# Substitutions in a nanobody against a Micromonosporaceae membrane protein

The starting design is a nanobody that the prediction cannot place reliably on its target, a membrane protein from Micromonosporaceae. All structures here are computed, and every effect on binding is a judgment drawn from the modelled interface, not a measurement.

Target sequence, possibly a single domain: MILLTFAIVQAGLFYFAQSIALGAATQGVSAGRGYQADAAAGQRRASNFLNSVGVGLDDPQVTVIRTATEIRVTVTGHAVSVLPGLTWTVTKTAHGPIERPTTP

Starting nanobody: EVQLVESGGGVVQPGGSLRLSCAASGFTVSRRLLYWYRQAAGIERELIASIIPDGDAEYVDSVKGRFTISRDNSENTMYLQMNSLRAEDTGLYYCATSRWRRGRIENVWGQGTLVTVSS

A model of the two together, with the target as the first chain:
């Protein structure tokens, strides 16, 4: 019973961390896909999202790769663990096409 | 205290190879997302490659297939193997990581190591 309770809580914490990481990655894609944007814009938006949330994803890191046709944002971190000695790594990647300017 | 020190830069001919090293202190390279950036003259720093904890490396198109990130946990060091170097690869190469501090994410940079590709 006690172990099942910890497992349920841990699963919830892991899912919450995944949601935060994906949200940050999506924010990074949104900011970094503009035709005049760069990878740094994506980095700043994802980082600002993580900073504003402030909980649920420990030691977060963000990487942004912008190519000619797409941007990819990967967010990593650790879910809060109720089990000592265990680390729950979360990694989420979002991607999208680079925005093209419209013809006049 | 998180610190990164790059080394291994130099002058190579086009088509040559060079391996950059990034010695890390204050953290374990196997547990963090790590990056390589480069900065050509007159251009802002650009991310060229990254490696995630227990995962695959990611590369920009201009270096994919030519550059390889790796790490050596026993030396606490990240490497960038650069093959098939071109003149446009010339620039300062930085290793980097990020950390969460005072409720925000900050980048930590090394000092940079210069790579020159010329005939």
């Amino acid at each position: 019973m006690i172990l099942l309770t910890f497992a349920i809580v841990q699963a919830g914490l892991f899912y919450f961390a995944q949601s935060i990481a994906l949200g940050a990655a999506t924010q990074g894609v949104s900011a970094g896909r503009g035709y005049q944007a760069d990878a740094a814009a994506g980095q700043r938006r994802a980082s600002n999202f993580l900073n504003s949330v402030g909980v649920g994803l420990d030691d977060p890191q963000v990487t942004v790769i912008r190519t000619a046709t797409e941007i990819r944002v990967t967010v990593t971190g650790h879910a809060v663990s109720v089990l000592p000695g265990l680390t729950w790594t979360v990694t989420k990647t979002a991607h999208g096409p680079i925005e093209r300017p419209t013809t006049p | 205290e998180v610190q990164l020190v790059e080394s291994g830069g130099g002058v190579v001919q086009p088509g040559g190879s060079l391996r950059l090293s990034c010695a890390a202190s204050g953290f374990t390279v196997s547990r963090r997302l790590l990056y390589w950036y480069r900065q050509a003259a007159g251009i802002e720093r650009e991310l060229i490659a990254s490696i995630i904890p227990d995962g695959d490396a990611e590369y920009v198109d201009s270096v994919k297939g030519r550059f390889t990130i790796s790490r050596d946990n026993s030396e606490n060091t990240m490497y960038l193997q650069m093959n098939s170097l071109r003149a446009e690869d010339t620039g300062l190469y930085y290793c980097a990581t990020s950390r969460w501090r005072r409720g925000r994410i900050e980048n930590v940079w090394g000092q940079g190591t210069l790579v020159t590709v010329s005939s």

Residues are numbered sequentially along each chain, not by an antibody scheme.

## Step 1: D54E

What does lengthening the binder's Asp54, in CDR2, to glutamate do? Predicted binding is essentially unchanged, and the starting design stays. Neither version has a dependable placement from which to read contacts.

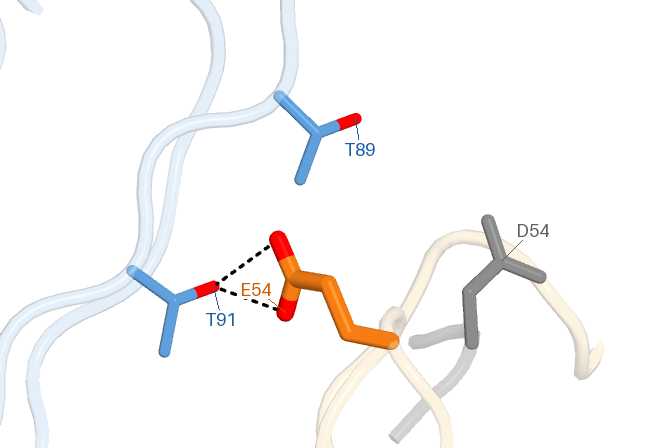
D54E, with the old side chain in gray, the new one in orange, and target Thr89 and Thr91 in blue. Dashes in these pictures mark polar contacts in a single prediction; only those that persist from model to model count as bonds in the text.

## Step 2: L33Y

How does tyrosine fare in place of Leu33 in CDR1? It comes out behind in the prediction and is dropped. The binder's position remains uncertain, so no contact explains the loss.

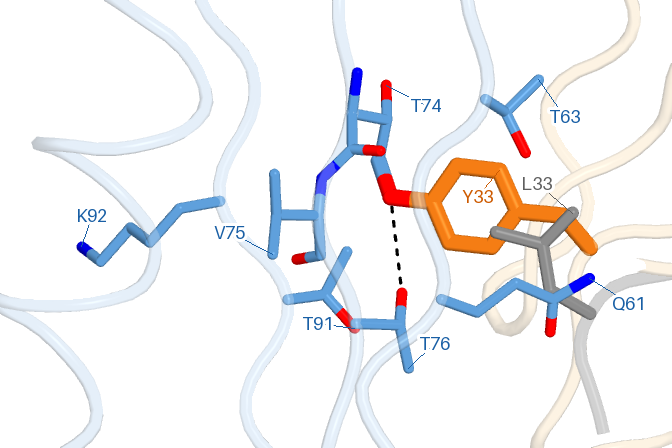
L33Y with target residues including Gln61, Thr63 and Thr76.

## Step 3: L33I

What about isoleucine, an isomer of leucine, at the same position? The predicted effect is neutral. Moving the side chain's branch leaves the placement unresolved, and Leu33 stays.

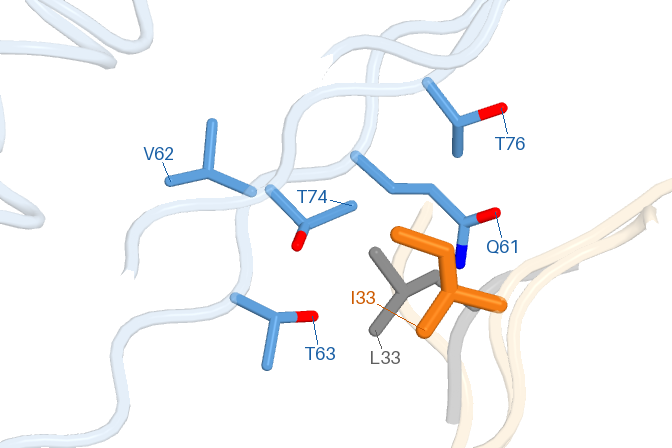
L33I with target residues including Gln61, Thr74 and Thr76.

## Step 4: E58I

What if Glu58 in CDR2 becomes a hydrophobic isoleucine? The design comes out level in the prediction, so glutamate remains. There is still no trustworthy interface to interpret.

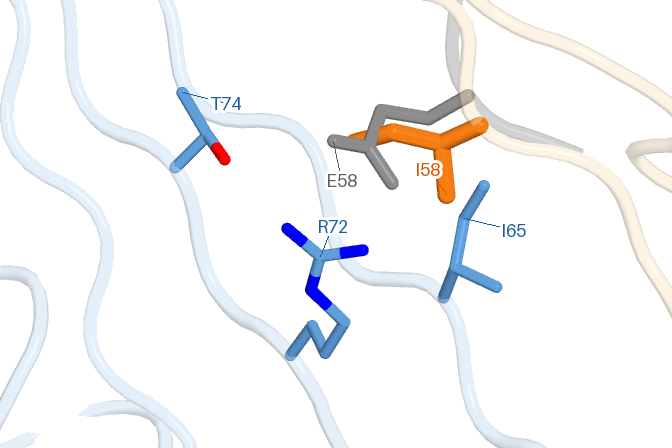
E58I with target Ile65, Arg72 and Thr74.

## Step 5: S50Y

What happens when the small Ser50 in CDR2 becomes tyrosine? Predicted binding is improved, making this the best design so far. The nanobody now takes a defined position, with Tyr50 against the target's Thr63 and Ile65. The larger side chain probably helps by reaching nonpolar surface on this strand.

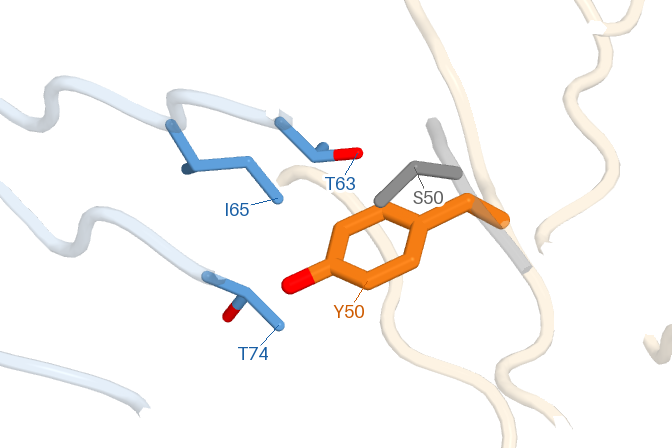
S50Y with target Thr63, Ile65 and Thr74.

## Step 6: Y50Q

How does glutamine compare with the new Tyr50? The two are about even in the prediction, and tyrosine is kept. Gln50 still rests on target Ile65 and replaces packing on target Thr63 with a hydrogen bond, while the binder's Tyr35 loses its own bond to that threonine. An aromatic ring thus seems optional here.

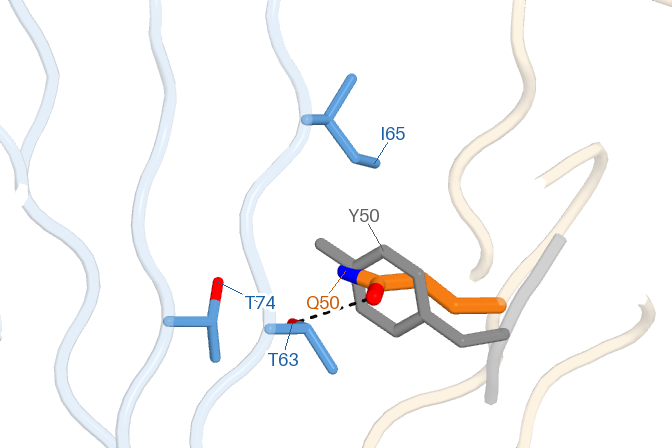
Y50Q with target Thr63, Ile65 and Thr74.

## Step 7: Y50R and W100M

What comes of pairing arginine at position 50 with methionine in place of Trp100 in CDR3? The pair is predicted to bind more weakly and is set aside. Previously, Tyr50 covered target Thr63 and Ile65, and Trp100 lay against target Leu50, Asn51 and Pro60. With both rings gone, the placement becomes uncertain, and either substitution could be responsible.

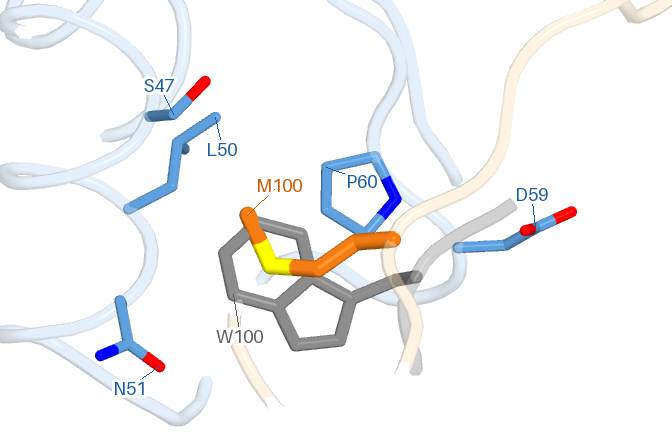
W100M with target Ser47, Leu50, Asn51, Asp59 and Pro60.

## Step 8: W100P

What if Trp100 alone changes, to proline? The predicted effect is negative, so tryptophan stays. The binder again loses its defined position. Proline may be too small to span target Leu50, Asn51 and Pro60, or its constrained backbone may reshape CDR3.

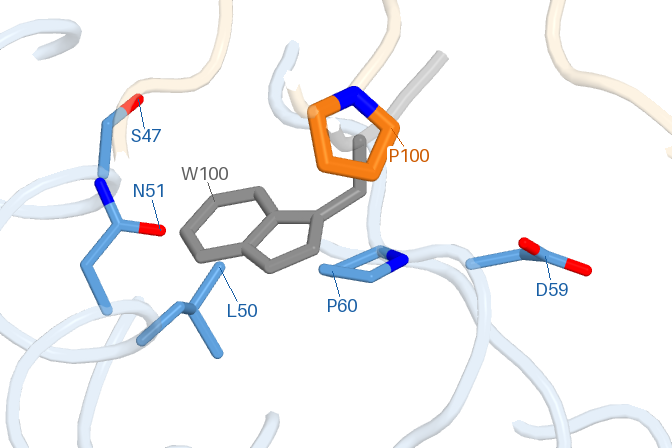
W100P with target Ser47, Leu50, Asn51, Asp59 and Pro60.

## Step 9: Y35F and Y50K

How does the binder respond to phenylalanine at position 35 in CDR1 together with lysine at 50? Predicted binding is reduced, and both tyrosines are retained. Tyr35 had hydrogen bonded to target Thr63 and the backbone of target Val62, using a hydroxyl that phenylalanine lacks. Lysine puts a charge where Tyr50 met target Thr63 and Ile65. Either could explain why the variant has no reliable placement.

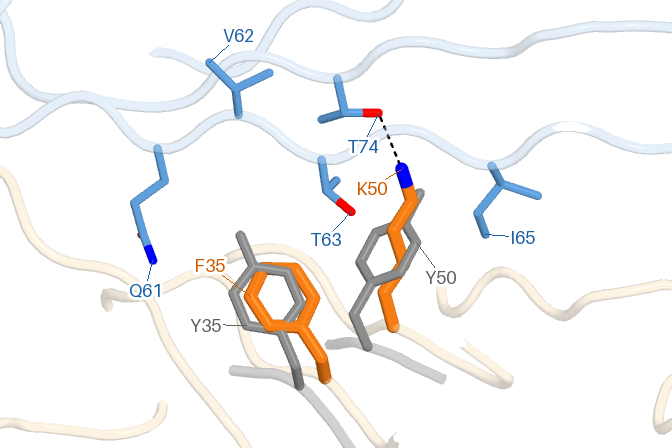
Y35F and Y50K with target residues including Val62, Thr63 and Ile65.

## Step 10: R32K

Does it matter whether position 32 in CDR1 holds arginine or lysine? Lysine comes out ahead in the prediction and is carried forward. Both form a salt bridge with Asp59 in a target loop and lean on target Gln61, so the contacts do not explain the preference.

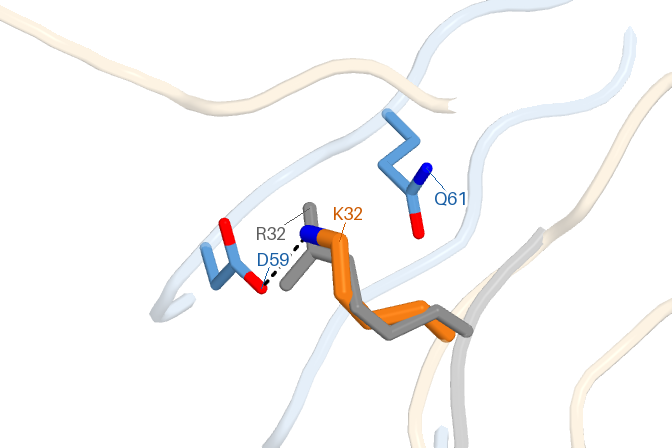
R32K with target Asp59 and Gln61.

## Step 11: G103H

What does replacing Gly103 in CDR3 with histidine do? Predicted binding stays about the same, and glycine is kept. Each only grazes Asn51 on the target's helix, so the added ring appears to find nothing to hold.

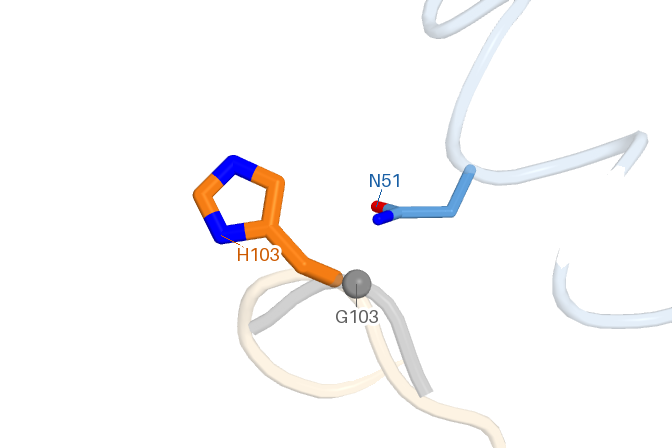
G103H with target Asn51.

## Step 12: N107Y

How does tyrosine fare in place of Asn107 in CDR3? This design is predicted to bind more tightly and becomes the best so far. Asparagine had no consistent partner on the target, whereas Tyr107 hydrogen bonds to Gln43 in the target's helix. Its greater length plausibly bridges the gap.

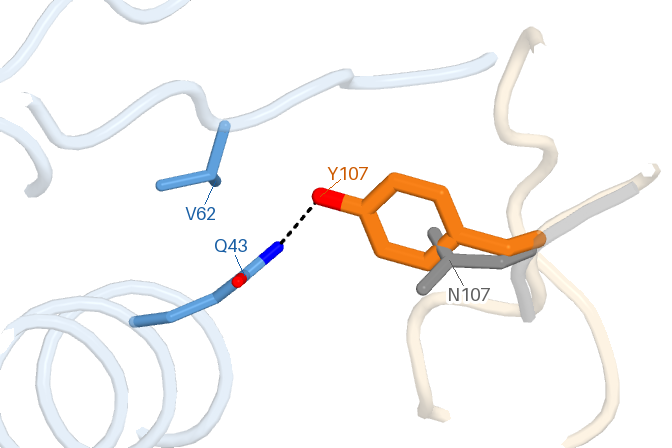
N107Y with target Gln43 and Val62.

## Step 13: R31Y

What if Arg31 in CDR1 becomes tyrosine? The predicted effect is negligible, and arginine stays. Both hydrogen bond through their backbone to target His78, but tyrosine gives up arginine's hydrogen bond and packing with target Thr87. Those side-chain contacts seem to contribute little.

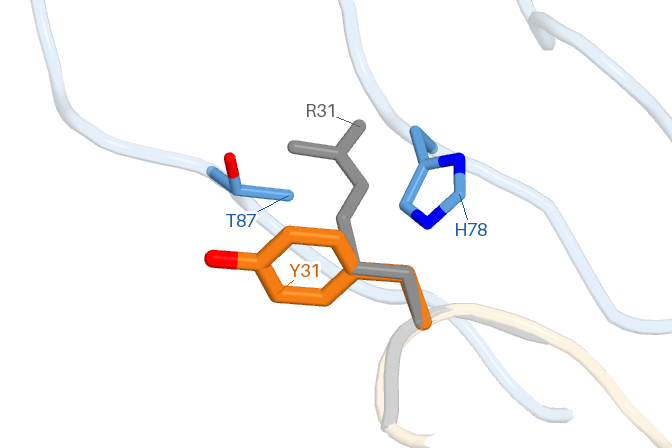
R31Y with target His78 and Thr87.

## Step 14: D54E

What does glutamate at position 54 do in the present design? The predicted effect is positive, and the substitution is adopted. Asp54 made no lasting contact, while Glu54, one methylene longer, hydrogen bonds to target Thr91. The same change was neutral in step 1, which suggests that extra reach pays only once the binder is settled.

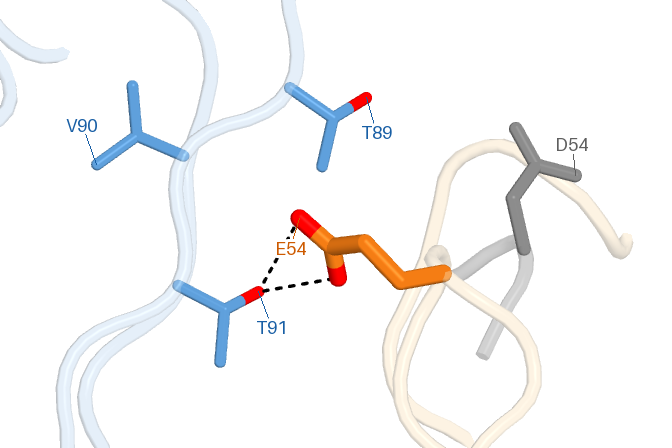
D54E with target Thr89, Val90 and Thr91.

## Step 15: Y50S

What happens if Tyr50 now returns to serine? The reversion comes out behind in the prediction and is discarded. Tyrosine packed against target Thr63 and Ile65 and hydrogen bonded to Thr74, but serine only brushes Thr63.

Other packing shifts too. The binder's Leu47 leaves target Ile65 and its Trp100 leaves target Ser47, while its Leu33 and Glu58 gain contact with target Gln61 and Ile65, respectively. These gains apparently fail to compensate.

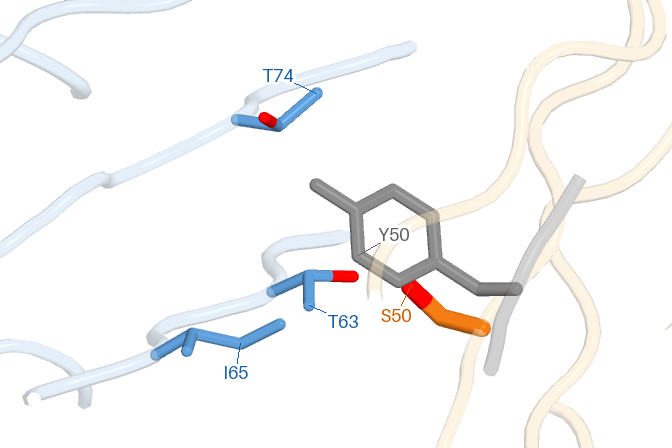
Y50S with target Thr63, Ile65 and Thr74.

## Step 16: K32S

How does a short, neutral serine compare with the binder's Lys32? Predicted binding is greatly reduced, so lysine stays. The salt bridge to target Asp59 disappears, and serine scarcely reaches target Gln61. The binder's Trp100 also loses its backbone hydrogen bond to Asp59.

New packing of binder Leu33 on target Gln61, and of binder Tyr107 on target Gln43, does not offset this. A long, positive side chain probably helps secure both CDR1 and CDR3 at the target's loop.

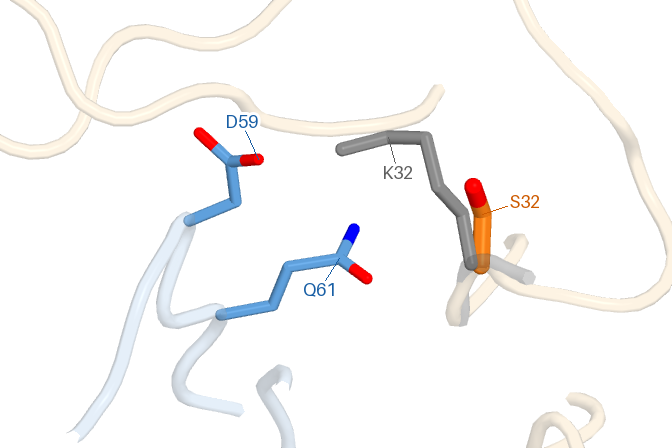
K32S with target Asp59 and Gln61.

## Step 17: R31A and I105N

What results from trimming Arg31 to alanine while changing Ile105 in CDR3 to asparagine? The pair comes out ahead in the prediction, and both are kept. Ala31 preserves the backbone bond to target His78 but lets go of target Thr87. Where Ile105 rested on target Val62, Asn105 hydrogen bonds to the target's Gln43 and the backbone of its Pro60 and Val62, and lies against its Gln61.

Nearby, the backbone of binder Gly103 gains a hydrogen bond to target Asn51, binder Trp100 stops packing on that residue, and binder Tyr107 loses its bond to target Gln43. An amide suits exposed backbone and may explain the gain, but neither substitution is tested alone.

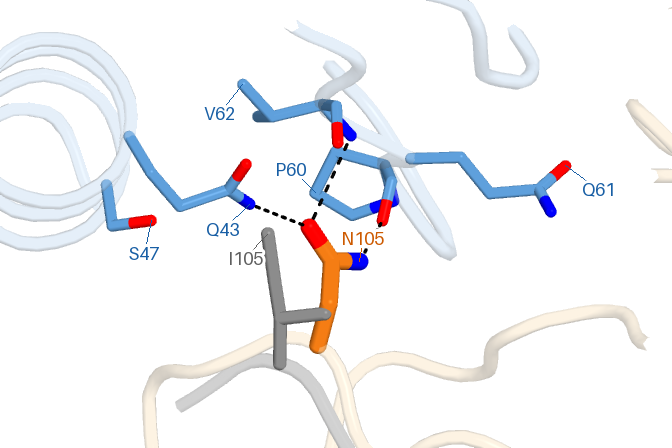
I105N with target Gln43, Ser47, Pro60, Gln61 and Val62.

## The resulting design

The best design overall carries R31A, R32K, S50Y, D54E, I105N and N107Y. It comes out far ahead of the start in the prediction, with a confidently modelled interface.

Final sequence: EVQLVESGGGVVQPGGSLRLSCAASGFTVSAKLLYWYRQAAGIERELIAYIIPEGDAEYVDSVKGRFTISRDNSENTMYLQMNSLRAEDTGLYYCATSRWRRGRNEYVWGQGTLVTVSS

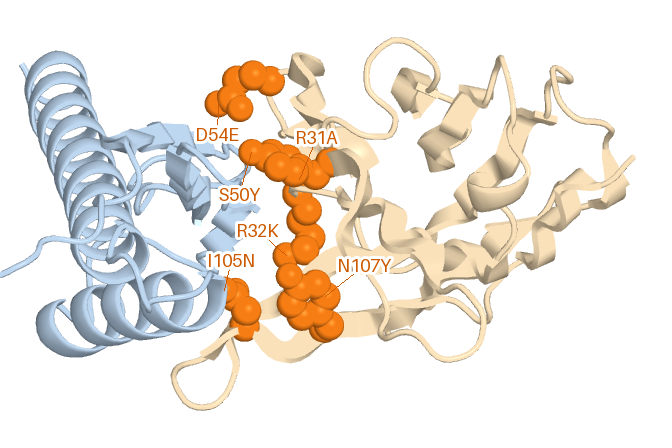
The whole final complex, with the target in pale blue, the binder in pale orange and side chains that differ from the start as orange spheres.

## What this target wants from a binder

At the target's loop, the predictions favor a positive side chain at binder position 32, preferably lysine, to pair with target Asp59. They also favor keeping Trp100, which spans that loop and the neighboring helix. Asn105 offers hydrogen bonds to the nearby target backbone, though it is supported only in combination with Ala31.

Across the strands, they favor a neutral side chain at position 50 long enough to reach target Thr63 and Ile65, either tyrosine or glutamine. The binder's Tyr35 adds a hydrogen bond to Thr63, and its Glu54 reaches target Thr91. Tyrosine at 107 improves predicted binding when introduced, although its hydrogen bond is absent from the final model.

The predictions argue most strongly against serine at binder position 32, and also against serine at 50 and proline at 100. Tyrosine at 33 falls behind in the starting design. Positive charge at 50 deserves caution, although it appears only alongside other substitutions.